Mutating a nanobody against an Actinomycetes nucleoside deaminase

The starting design is a nanobody that sits against a nucleoside deaminase from Actinomycetes, using all three CDR loops and part of its framework. All structures and binding effects described here are predicted by computation, and none has been measured.

Target sequence: MTDPARTDEYFLGLASEQARIGWEEGGVPIGAALVHDGEVLAVGRNRRVQMDSAIRHGETDCIERAGRLPAAVYRKSVLYTTLSPCFMCAGTALLYEIPRIVIGENRSFEMSESLLREHVNGQVDVPAGGQVKVPGPC

Starting nanobody: EVQLVESGGGLVQAGESLRLSCAASGSLLGYYELGWYRQPPGKQREGVAAILRGGRLLYAESVKGRFAISKANAKNTVYLQMNSLRPEDTAVYYCKVFRDYIEYWGQGTQVTVSS

Folding the sequences together gives this model.
Amino acid sequence: MTDPARTDEYFLGLASEQARIGWEEGGVPIGAALVHDGEVLAVGRNRRVQMDSAIRHGETDCIERAGRLPAAVYRKSVLYTTLSPCFMCAGTALLYEIPRIVIGENRSFEMSESLLREHVNGQVDVPAGGQVKVPGPC
Amino acid sequence: EVQLVESGGGLVQAGESLRLSCAASGSLLGYYELGWYRQPPGKQREGVAAILRGGRLLYAESVKGRFAISKANAKNTVYLQMNSLRPEDTAVYYCKVFRDYIEYWGQGTQVTVSS
């Protein structure tokens, strides 16, 4: 039985916190979380600037931090990302057969969602409004 | 291709205010991030304030409550109101907009806060 406080919005919030951390570090504000059975396996953030890296997007950073997990774990996981994934990140999710991807925002960037819907088993969700609220001092 | 021009920097005393402006050569609509970054002397560039698409605001912990970011879409301009300035706010301030994994940066404006 799923904990009601652990919704898609909650997990997108974890990705958004990583986005905020990366942004404060001087990078772009994009984050991700990998979740299995309501448990967070890893969080990650775009580190292209911080690490001078061509490939450390939020999703790929997150999966790298999750490590070499059994294929069965990836196949029952949900990947949360604050921004719609590029082809590189989508390809990584497809390789590990991650069945569900939840996207915070896809209006300022969209590349791979039709590819994901065709080849992943096969759920791409963009919550209403396309945004994740992050608690703050305002 | 958008061009960004910052203005409003200068020398001020601690406790005073400045307002920075970033004039864009085109529409601000559709960008994932509209923001201000700064590079203090001898340090790496750091985020100061940002407006994300949908209106979410980000502030560095060191500036919360003192700085306010805003925009005027009709003028294609992003603003940074900096109140209660401190010597550690001394930096070159850069405007940035981000879309499609492309970052567009202004050339920077110097802000110097003397004690």

Numbering runs sequentially along each chain rather than following an antibody scheme. Nanobody E33, Y37, A50 and L58 gather around target W23, on a helix. Nanobody Y32, F98 and Y101 cover the target's V28–I30 loop, and nanobody R53 forms a salt bridge with target E105. Each round mutates the current lead, the best nanobody so far.

Round 1 combines L58I, K96R, R99I and D100N. L58 rests on target R20 and W23 and D100 on target F109, while K96 and R99 only graze the surface. The variant is predicted to bind worse and is dropped. No reliable pose emerges to show why.

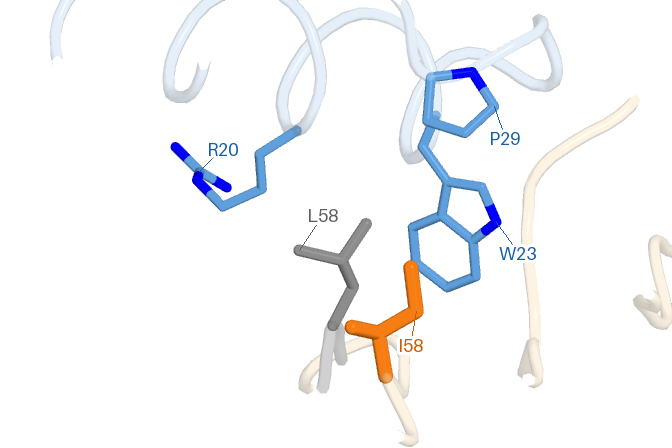
L58I near target R20, W23 and P29, with the old side chain gray, the new one orange and target residues blue. Each close-up shows one of several predicted models, with close polar atoms joined by dashes; the text counts only contacts that most of the models share.

Round 2 pairs E33N with L58R. Both original residues contact target W23, E33 through a hydrogen bond. Predicted affinity is lower, and the pose is uncertain. Asparagine may be too short for that bond, or arginine may repel target R20.

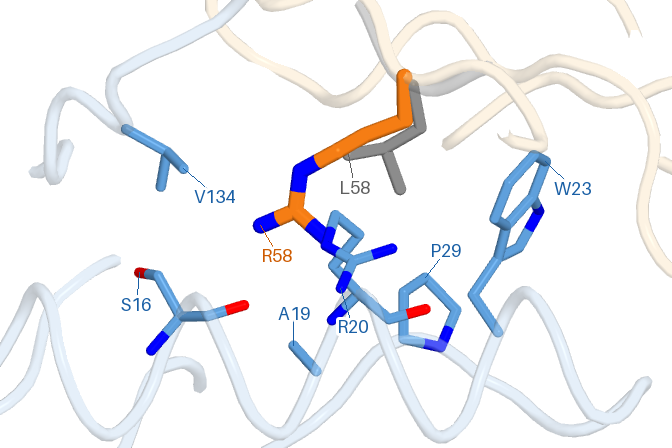
L58R, laid onto the earlier pose, near target R20 and W23.

Round 3 tries Y32F, E33P, F98Y and Y101F. Y32 hydrogen-bonds to the backbone of target P29, E33 leans on that proline, and all three aromatics touch target I30. This design is inferior by the score and cannot be placed confidently. Removing several hydrogen-bonding groups together may be costly.

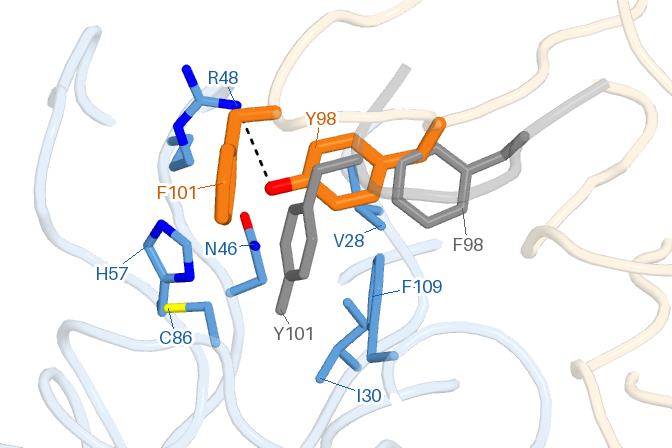
Y101F and F98Y near target V28, I30 and H57.

Round 4 makes Y32E and Y101F. Besides I30, Y32 contacts target L83 and E105, and Y101 contacts target H57 and F109. A weaker binder is expected. There is no dependable pose, but glutamate plausibly suits neither the hydrophobic neighbors nor the acidic one.

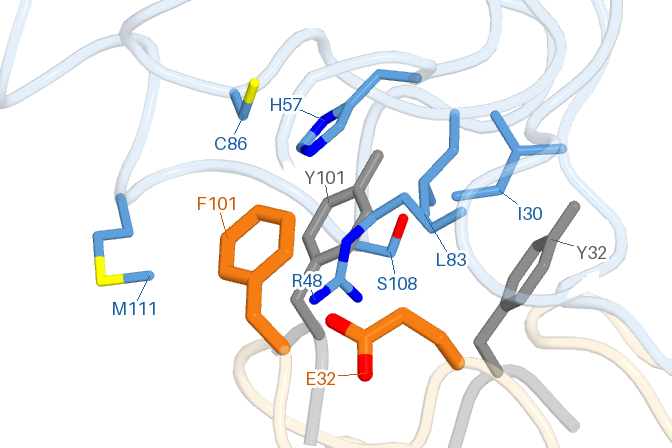
Y101F and Y32E near target I30, H57 and L83.

Round 5 introduces Y32P and E33M, replacing the residues that hydrogen-bond to target P29 and W23. Predicted binding is about the same, so the starting design stays. P32 touches only target S108, M33 rests on target P29, and nanobody Y37 loses its bond to target W23. New contacts, from nanobody G47 to the target E24 backbone and from Y101 to target C86, may compensate.

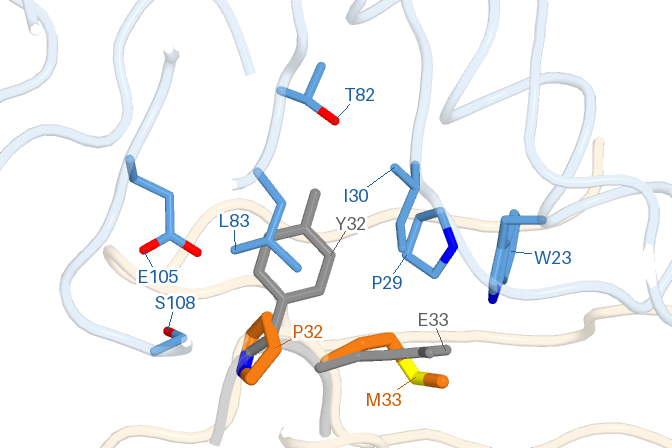
Y32P and E33M near target W23, P29 and S108.

In round 6, R56G and Y101L replace an arginine lying against target V134 and the ring that meets target I30, H57 and F109. The result is predicted to bind worse. Its placement is unresolved, though both smaller residues probably cover less of the target.

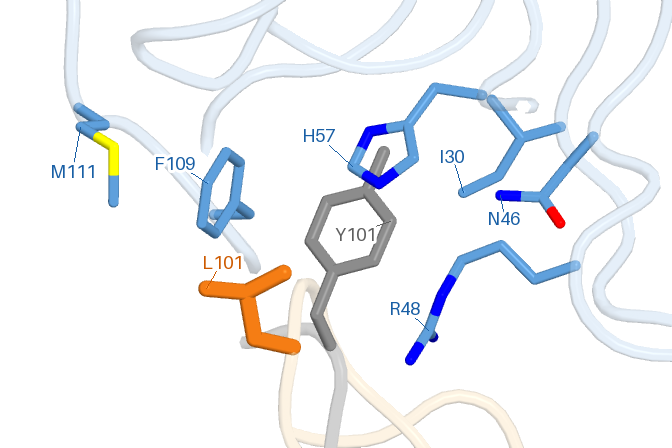
Y101L, laid onto the earlier pose, near target I30, H57 and F109.

Round 7 brings G30K, Y32N, L58G and Y59E. G30 and Y59 are peripheral, whereas Y32 sits on target P29 and I30, and L58 on target R20 and W23. The variant is expected to be a weaker binder. Without a trustworthy pose, lost hydrophobic contact is only a possible cause.

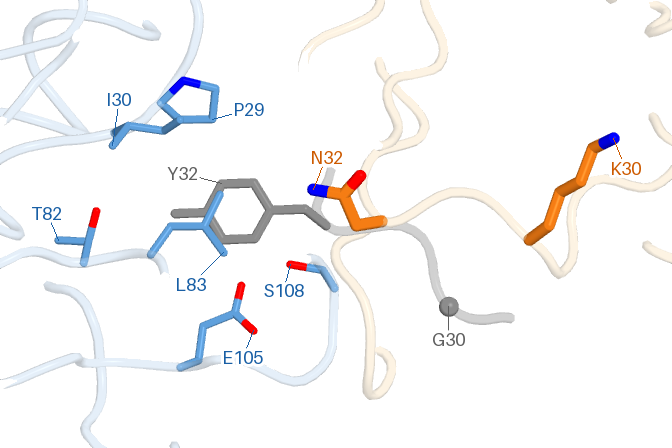
Y32N and G30K near target P29, I30 and S108.

Round 8 applies D100Q and Y101S to two neighbors of target F109. Predicted affinity falls, and no clear pose forms. Serine probably cannot fill the space the ring occupies.

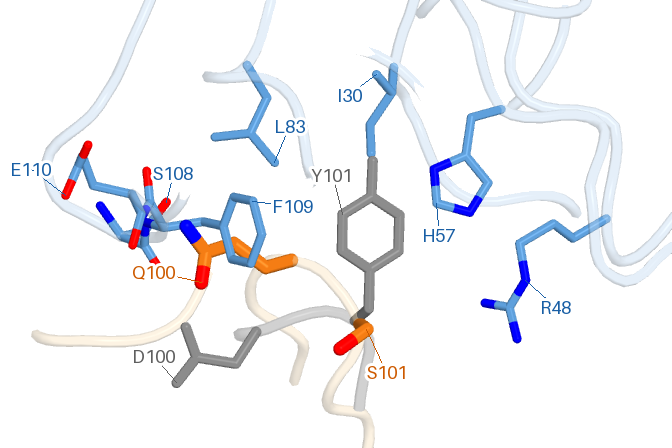
D100Q and Y101S, laid onto the earlier pose, near target H57 and F109.

Round 9 tests R53Y, L58S, R99L and Y101H. R53 pairs with target E105, L58 lies on the target helix, R99 skims target S108, and Y101 reaches target H57. The score is essentially unchanged, so the starting design remains the current lead. In a shifted pose, Y53 meets target S16 and T82, S58 hydrogen-bonds to target E24, and H101 to the backbone of target S84. Nanobody Y37 loses contacts with target W23, G26 and G27, which may cancel those gains.

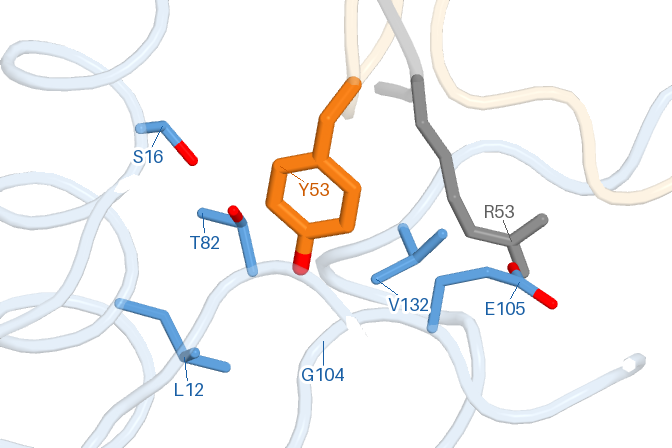
R53Y near target S16, T82 and E105, with the old binder laid onto the new pose.

Round 10 makes G30N and R99I, at two positions that only brush target S108. This variant is predicted to bind better and becomes the current lead. Neither new side chain makes a firm contact, so the effect may be indirect. Nanobody G47 gains backbone hydrogen bonds to target W23 and E24, and Y101 bonds to target N46, while Y37 loses its bond to target W23.

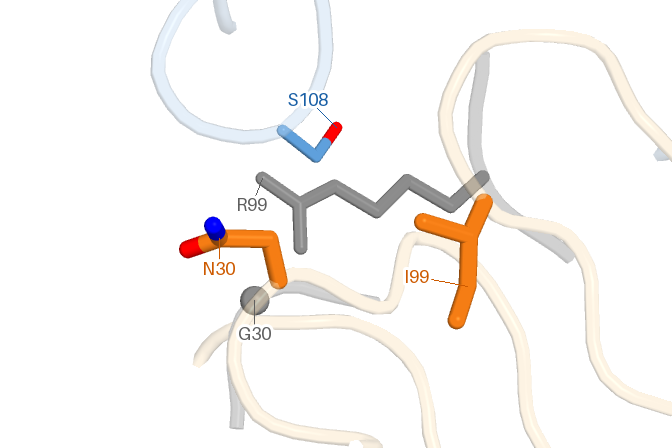
G30N and R99I near target S108.

Round 11 adds N30D and R53S. N30 lies loosely by target S108, while R53 pairs with target E105 and presses against target R107. The design is superior by the score, and both mutations carry forward. D30 forms a salt bridge with target R107, and S53 holds target E105 through a hydrogen bond. Less positive charge beside R107 is a plausible benefit. Elsewhere, nanobody Y37 regains its bond, G47 loses both of its own, and R56 bonds to the backbone of target S16.

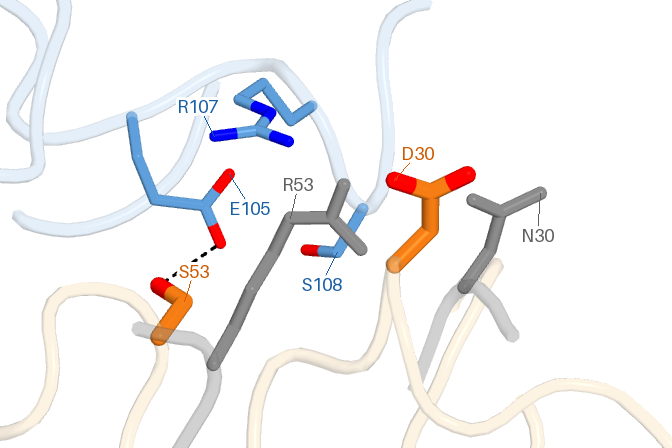
R53S and N30D near target E105, R107 and S108.

Round 12 tries Y59W and I99L. Y59 lightly touches target W23 and E24, as I99 does target S108. Predicted affinity is lower, so neither is kept. The replacements stay just as peripheral, but nanobody D30's salt bridge and Y101's bond to target N46 disappear, suggesting an indirect disturbance.

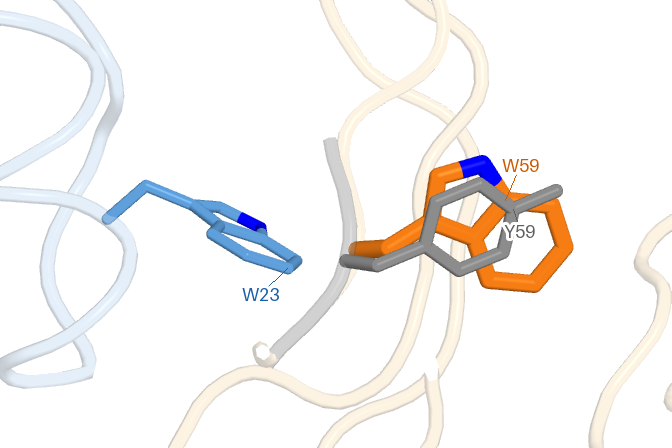
Y59W near target W23.

Round 13 combines L29Y, R56E, L58W and D100N. L29 grazes target R107, and L58 rests on target R20 and W23. R56 bonds to target S16 but sits near the like charge of R20, while D100 shares a backbone hydrogen bond with target S108. The variant is expected to be a stronger binder and takes over as the current lead. W58 spans target A19, R20, W23 and P29, E56 lies against target V134, N100 keeps the backbone bond, and Y29 makes no lasting contact. Nanobody G47 and Y59 gain backbone bonds to the target helix. Broader packing and relief of charge repulsion are likely contributors, though neither is isolated.

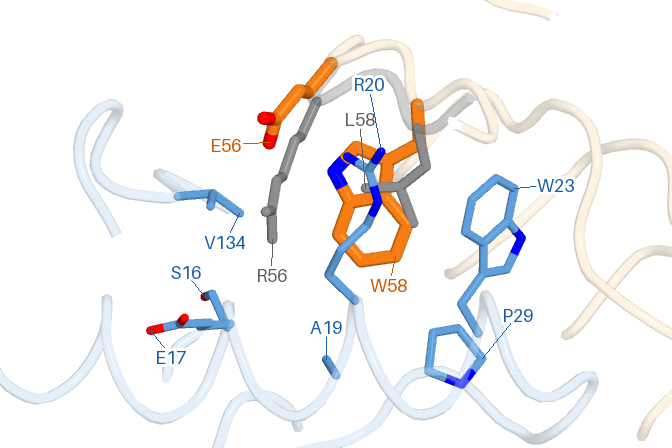
L58W and R56E near target A19, R20, W23, P29 and V134.

Round 14 introduces Y32P, A50Q, S53K and N100D. Y32 now hydrogen-bonds to target P29 and T82, A50 abuts target W23, S53 bonds to target E105, and N100 to target S108. The design is predicted to bind far worse and has no credible pose. Glutamine may crowd target W23. Proline also removes the tyrosine's bonds, but round 5 tolerates it, so the blame is uncertain.

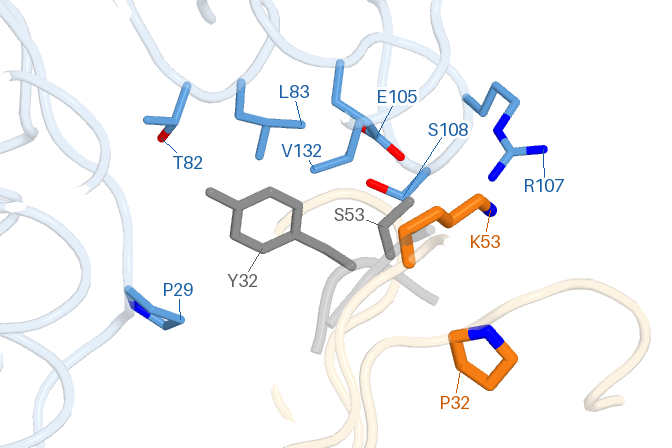
Y32P and S53K, laid onto the earlier pose, near target P29, T82 and E105.

Round 15 restores four starting residues through D30G, E56R, W58L and N100D. In the current lead, D30 only skims target R107 and S108, E56 touches target V134, W58 covers the target helix, and N100 bonds to target S108. Predicted affinity is far lower, and the variant is discarded. The pose shifts, L58 reaches only target R20 and W23, and R56 returns to target S16. Backbone bonds from nanobody positions 47, 59 and 100 vanish. The four replaced residues appear to matter as a group, and the retained Y29 does not make up for them.

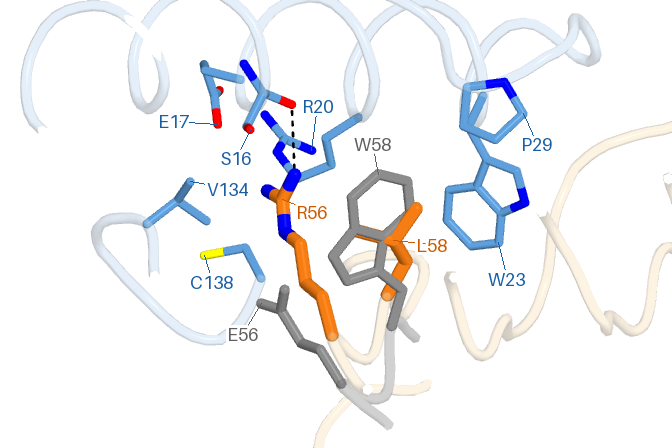
W58L and E56R near target S16, R20, W23 and V134.

The best design comes from round 13 and is predicted to bind far better than the start, in a confidently modelled pose. It carries L29Y, G30D, R53S, R56E, L58W, R99I and D100N.

Final nanobody: EVQLVESGGGLVQAGESLRLSCAASGSLYDYYELGWYRQPPGKQREGVAAILSGGELWYAESVKGRFAISKANAKNTVYLQMNSLRPEDTAVYYCKVFINYIEYWGQGTQVTVSS

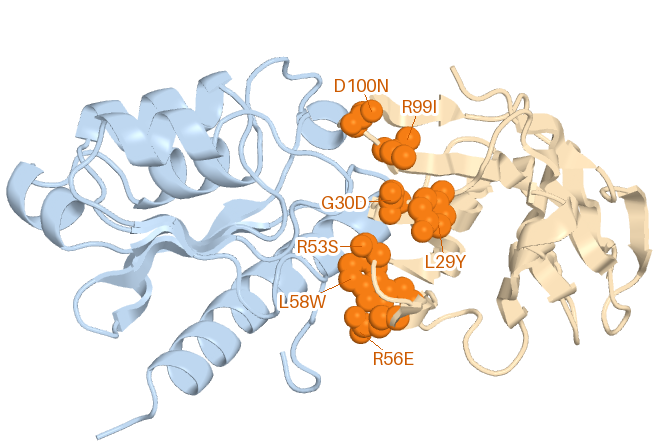
The final complex, with the target pale blue, the nanobody pale orange and side chains that differ from the start as orange spheres.

Against this target, the predictions favor aromatic coverage of W23 and the V28–I30 loop, supplied by nanobody Y32, Y37, W58, F98 and Y101. Beside target W23, they favor a small residue at nanobody position 50 and a hydrogen-bonding one at 33, supported by backbone bonds from G47 and Y59. Near target R20 and R107 they lean toward neutral or acidic side chains, as in nanobody D30, S53 and E56, with serine enough to engage target E105.

The predictions generally disfavor added positive charge near those arginines, a smaller side chain at nanobody position 58, or loss of the ring at 101. Shrinking position 58 or replacing Y32 breaks even only where new contacts appear. Because every round changes several residues, these preferences are firmer for combinations than for any single mutation.